The target was an Lrp/AsnC family transcriptional regulator from Pseudomonadota.

Target sequence: MNDIDRKIIALLRDNARLPISELAKKTGVSRVTLQKRIRLLESSGEIAGYTVRLKPQQDDRIRAWMSIAVEGNKAAAIIQDLRGEPAIATLHTTNGRWDILVEIHCDTLGKFDSLLGRIRRIPGVANSETSILLSTRKV

Starting minibinder sequence: SNHGVVFVFEPEPGMSYDEYIAALRELIAETEALLAEATDPDSRGRLEALWDVSRAELRRVERLVA

All structures and binding effects were computed, not measured.

The first variant put arginine in place of the binder's Val8, a strand residue that lay against target Glu129 and shared backbone hydrogen bonds with Thr130 and Ile132. The edit was predicted to be highly favorable for binding. Arg8 kept those contacts, reached target Ser131 and formed a salt bridge with Glu129. The charge pairing probably outweighed the loss of some contacts at target Leu109. This variant became the reference, the design on which further edits were made and judged.

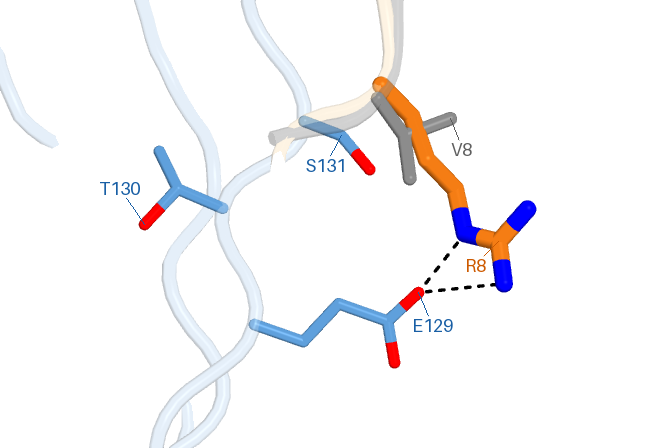
Arginine (orange) in place of binder Val8 (gray), with target Glu129, Thr130 and Ser131 in blue. Here and below, any dashes link polar atoms that lie close in one sampled model; the text counts only contacts that most of the models share.

Next came proline in place of Leu47, which rested against target Asp113 from the binder's second helix. In the model, this left the binder holding the target far less tightly. Pro47 still touched Asp113, but binder Ser43 lost its hydrogen bond to that residue. Proline cannot donate a backbone hydrogen bond and probably distorted the helix.

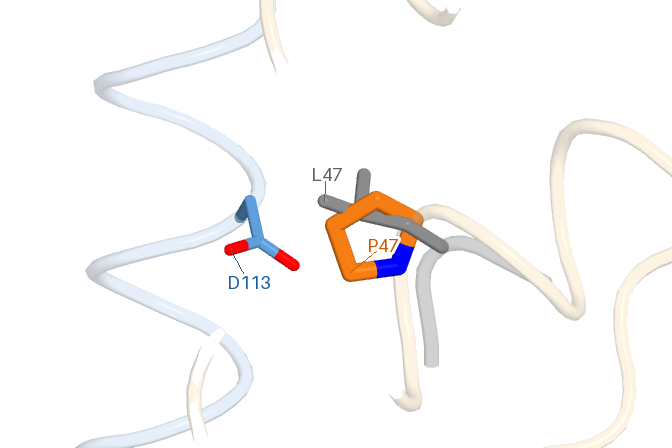
Proline in place of binder Leu47, with target Asp113.

Lysine was tried in place of Glu12, a binder loop residue that touched target Ser135 and made a backbone hydrogen bond with Leu134. The prediction: a much worse binder. Lys12 lost that bond and sat near target Arg63, suggesting repulsion between the positive charges.

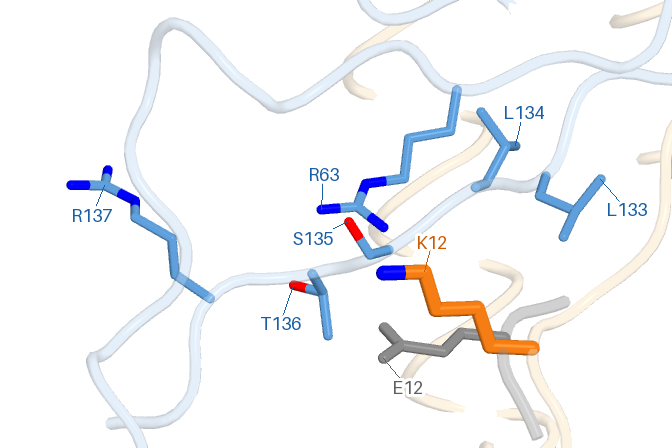
Lysine in place of binder Glu12, with target Arg63 and Leu133 through Arg137.

Tryptophan went in place of Val5, which met target Arg120 from the loop before the binder's strand. The edit was computed to be favorable for binding. Trp5 spread across target Leu116, Gly117 and Arg120, its broad ring probably burying more of that helix than valine could. This variant became the reference.

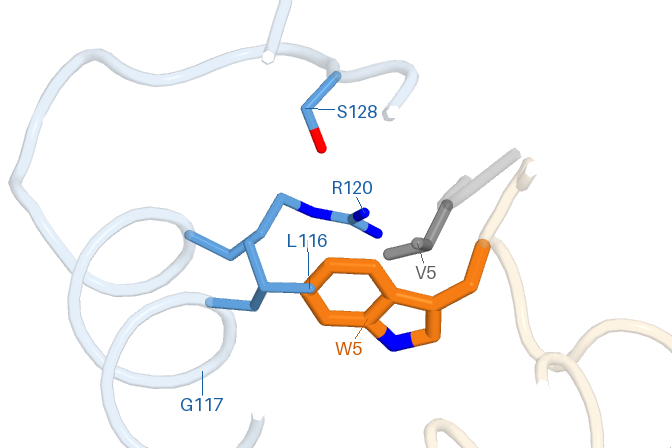
Tryptophan in place of binder Val5, with target Leu116, Gly117 and Arg120.

Valine was put in place of Glu10, a binder strand residue whose backbone paired with target Ile132 and Leu134. The binder was expected to hold the target about as tightly as before. Val10 preserved the pairing and added a contact with target Leu133, apparently of little value alone. The reference kept Glu10.

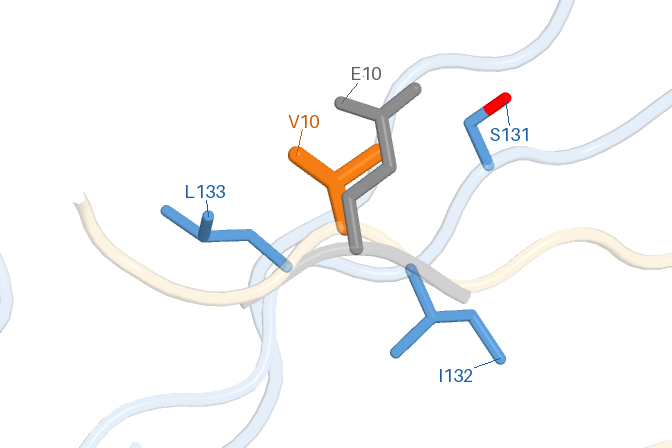
Valine in place of binder Glu10, with target Ser131, Ile132 and Leu133.

Also on the binder's strand, threonine went in place of Phe7, whose ring lay against target Leu116 and Thr130. The modelled result: a much worse binder. Thr7 formed hydrogen bonds with target Glu129 and Thr130 but no longer reached Leu116, and binder Trp5 lost its hold on target Leu116 and Arg120. The new polar contacts seemingly could not replace the hydrophobic packing.

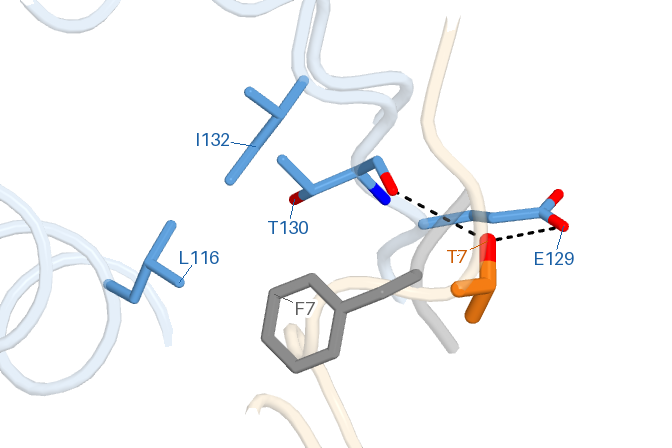
Threonine in place of binder Phe7, with target Leu116, Glu129, Thr130 and Ile132.

One variant combined isoleucine in place of binder Arg8, the salt-bridge partner of target Glu129, with lysine in place of Ser43, which hydrogen-bonded to target Asp113 from the second helix. The pair was predicted to be unfavorable for binding. Ile8 lay against target Glu129 and Ser131 without a salt bridge, and Lys43 hardly reached Asp113 despite their opposite charges. Either lost polar interaction could have been responsible.

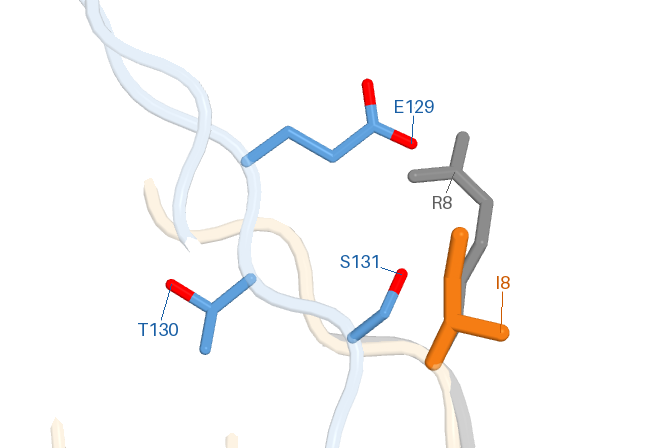
Isoleucine in place of binder Arg8, with target Glu129, Thr130 and Ser131.

Methionine in place of binder Glu10, on the paired strand, came with glutamine in place of Glu26, which formed salt bridges from the first helix to target Arg61 and Arg137. In the model, the binder held on about as tightly as the reference. Met10 touched target Trp65, Ser131 and Leu133, while Gln26 lost the salt bridges and only grazed Arg61. Gain and loss may have cancelled, or both may have been small. Neither edit was kept.

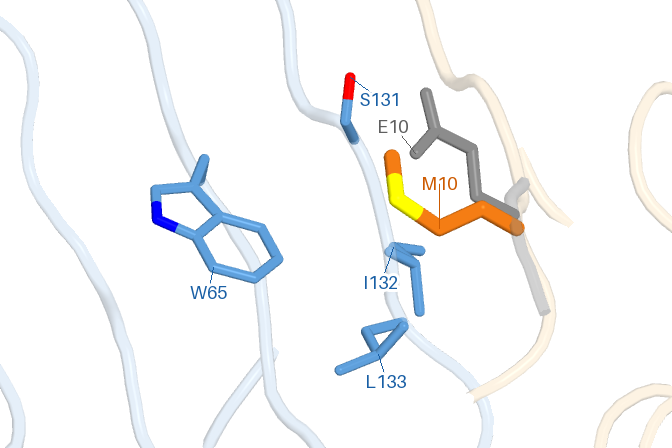
Methionine in place of binder Glu10, with target Trp65, Ser131, Ile132 and Leu133.

Valine in place of binder Glu10 returned, now with alanine in place of Val53, a second-helix residue with no lasting target contact. The prediction: a better binder. Val10 again added target Leu133 to its backbone contacts, and Ala53 made no steady contact. Since Val10 alone had been neutral, the gain probably depended on Ala53, by itself or in combination, though the contacts did not explain how. Both edits entered the reference.

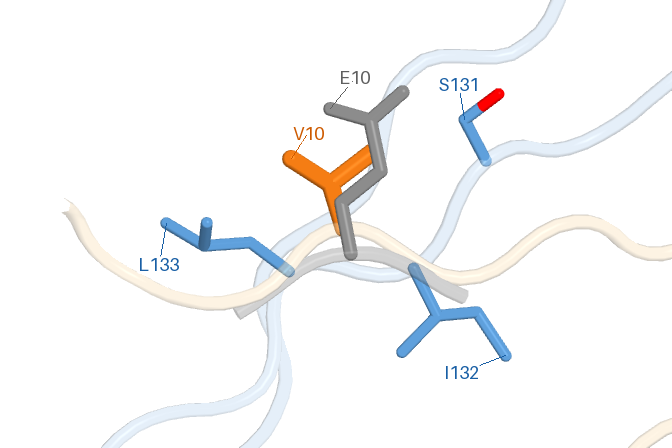
Valine in place of binder Glu10, beside target Ser131, Ile132 and Leu133.

Threonine was tried in place of Arg46, which reached from the binder's second helix to touch target Leu116 and hold Asp113 through a salt bridge and a hydrogen bond to its backbone. The edit was computed to be highly unfavorable for binding. Thr46 retained only the Leu116 contact. Losing Asp113 probably cost far more than was gained by removing a positive charge near target Arg121.

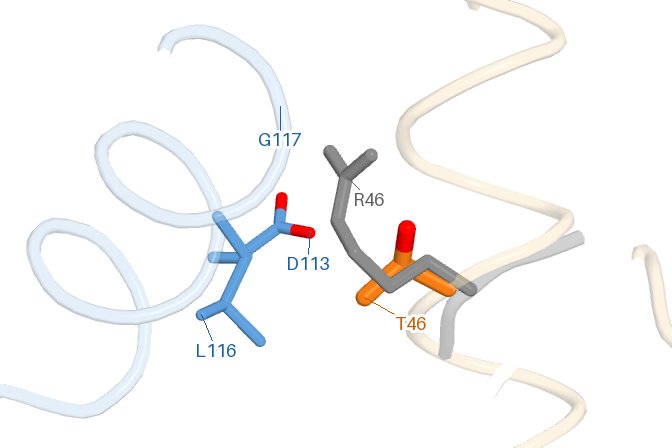
Threonine in place of binder Arg46, with target Asp113, Leu116 and Gly117.

Threonine also went in place of Met15, a binder loop residue lying along target Leu134, Ser135 and Thr136. This was expected to leave binding about as tight as before. Thr15 only brushed Leu134 and Ser135, but salt bridges appeared from binder Glu12 and Glu26 to target Arg63 and Arg61, respectively, and may have compensated. The reference kept Met15.

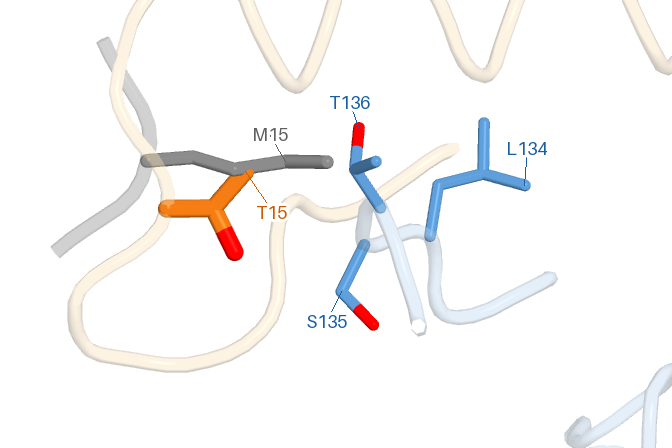
Threonine in place of binder Met15, with target Leu134, Ser135 and Thr136.

In the binder's first helix, tyrosine was put in place of Leu24, which rested on target Leu134. The modelled result: a worse binder. Tyr24 still met Leu134, so the contacts offered no clear explanation. The larger, more polar ring may have fitted poorly where leucine had sat.

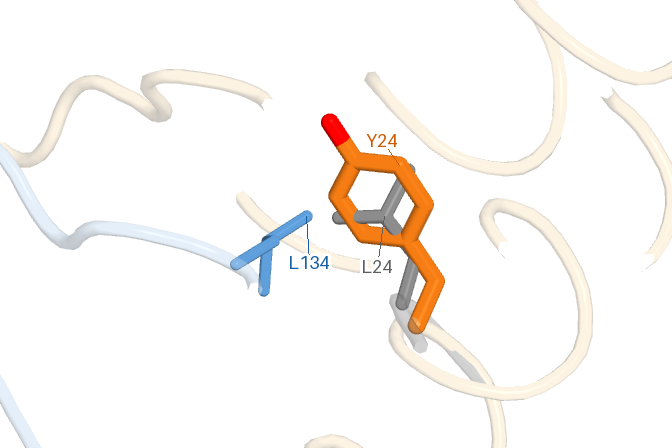
Tyrosine in place of binder Leu24, with target Leu134.

Methionine went in place of Phe9, which touched target Ile132 and Leu134 from the binder's strand. The edit was predicted to be neutral for binding. Met9 kept Leu134 but lost Ile132, and its neighbours lost contact with target Ser131 and Leu133. A flexible hydrophobic side chain apparently sufficed here, but the reference kept Phe9.

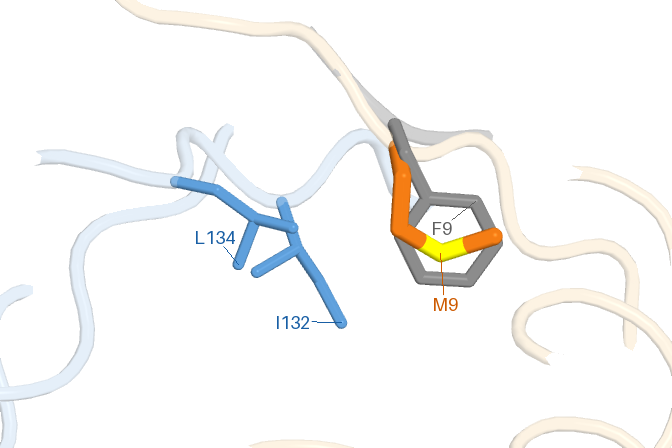
Methionine in place of binder Phe9, with target Ile132 and Leu134.

Methionine in place of binder Phe9 was then joined by threonine in place of Val6, a strand residue that touched target Glu129 and paired with the backbone of Thr130. In the model, the binder held the target about as tightly as the reference did. Met9 behaved as before, and Thr6 preserved valine's contacts, probably because both side chains have a branched shape suited to strands. Neither edit was carried forward.

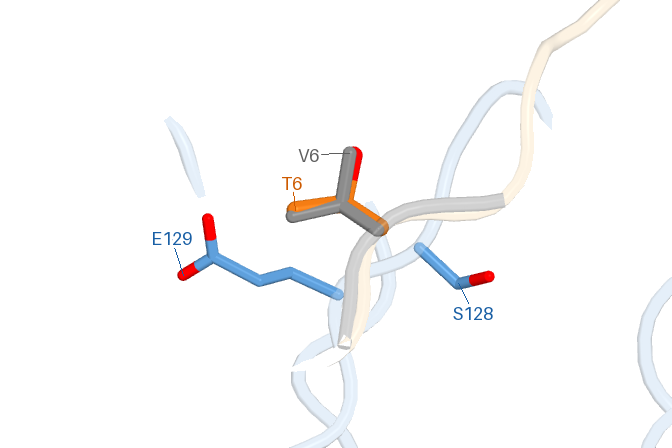
Threonine in place of binder Val6, with target Ser128 and Glu129.

Another variant had tyrosine in place of Leu24 and glycine in place of Leu27, where the binder's first helix met target Leu134 and Leu109, respectively. The prediction: a much worse binder. The complex could not be modelled reliably, so the new contacts were unknown. Glycine removes a side chain and tends to loosen helices, which may have compounded the cost of Tyr24, but it was not tested alone.

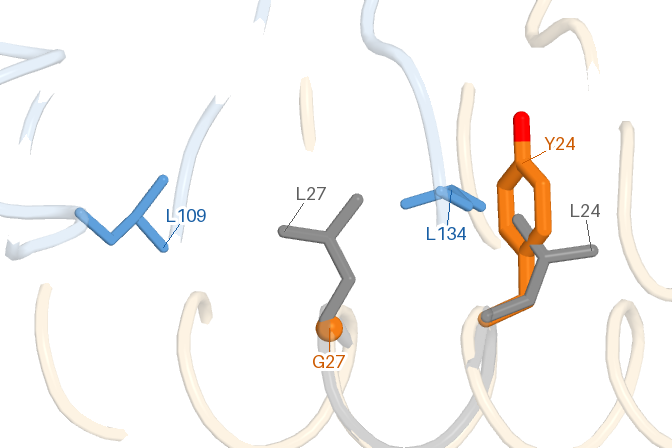
Tyrosine in place of binder Leu24 and glycine in place of Leu27, laid onto the reference's pose, with target Leu109 and Leu134.

Methionine was tried in place of binder Val10, which touched target Leu133 from the paired strand. The edit was computed to be neutral for binding. Met10 kept valine's contacts and reached target Trp65, while binder Phe9 lost contact with target Leu134. The backbone probably mattered more than the side chain at this position, and Val10 stayed.

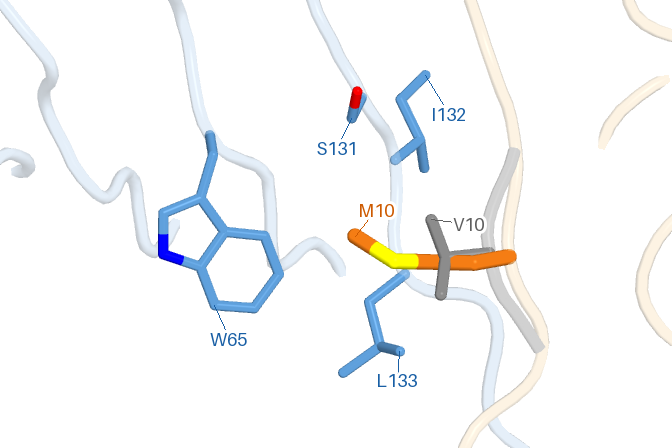
Methionine in place of binder Val10, with target Trp65, Ser131, Ile132 and Leu133.

Threonine in place of binder Val6, beside target Glu129, was paired with arginine in place of Tyr20, which leaned on target Leu134 from the first helix. Binding was expected to remain about as tight. Thr6 again preserved the strand contacts, whereas Arg20 scarcely met Leu134, suggesting that the tyrosine's contact was dispensable. The reference was unchanged.

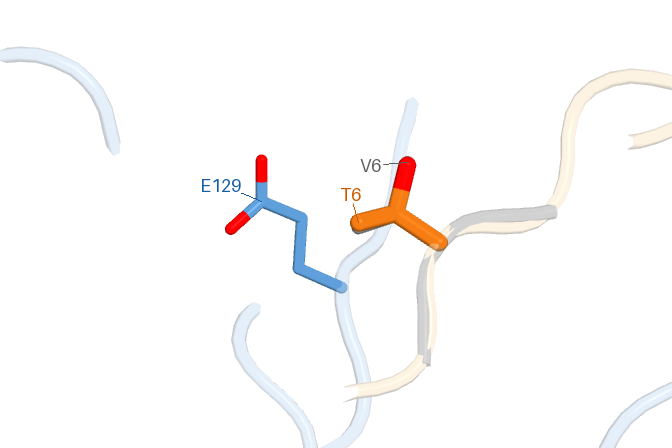
Threonine in place of binder Val6, with target Glu129.

Valine went in place of Leu47, which lay against target Asp113 from the binder's second helix. The modelled result: no appreciable change in binding. Val47 maintained the contact but was not adopted. Tolerance of this smaller side chain supported the idea that proline's cost had come from its effect on the helix.

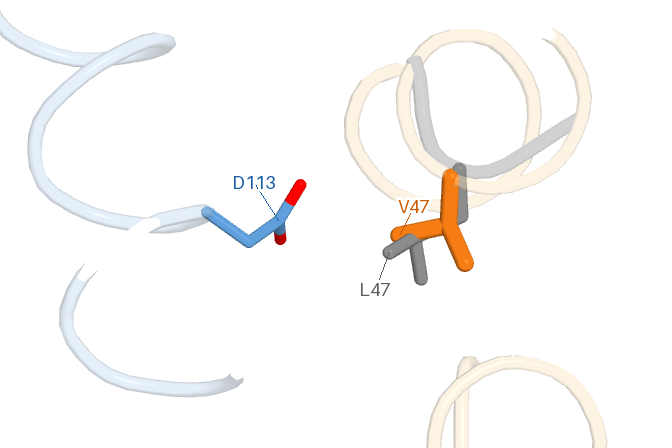
Valine in place of binder Leu47, with target Asp113.

The best design overall carried tryptophan in place of Val5, arginine in place of Val8, valine in place of Glu10 and alanine in place of Val53. It was predicted to bind far better than the starting design, and its interface was modelled with confidence.

Final sequence: SNHGWVFRFVPEPGMSYDEYIAALRELIAETEALLAEATDPDSRGRLEALWDASRAELRRVERLVA

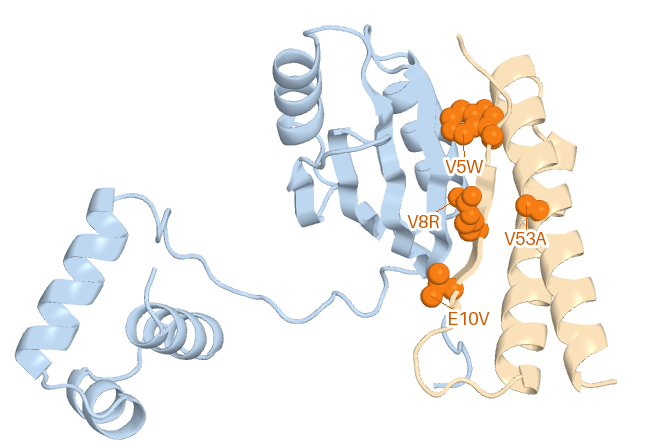
The final complex, with the target in pale blue, the binder in pale orange and the side chains that differ from the start as orange spheres.

For this target, the predictions favored a binder strand whose backbone paired with target Thr130, Ile132 and Leu134, with large aromatic side chains at binder positions 5 and 7 covering the target helix around Leu116. They also favored complementary charges: arginine at position 8 for target Glu129, arginine at 46 for target Asp113, and glutamate over lysine at 12, near target Arg63. Leucines at binder positions 24 and 27 suited target Leu134 and Leu109, and alanine at 53 appeared helpful alongside Val10 without any steady target contact.

Binder positions 6, 9, 10, 15 and 20 tolerated the alternatives tried, and position 47 accepted valine. The predictions argued against proline in the second helix, a short polar side chain at 7 or 46, a positive charge at 12, and tyrosine at 24, especially with glycine at 27.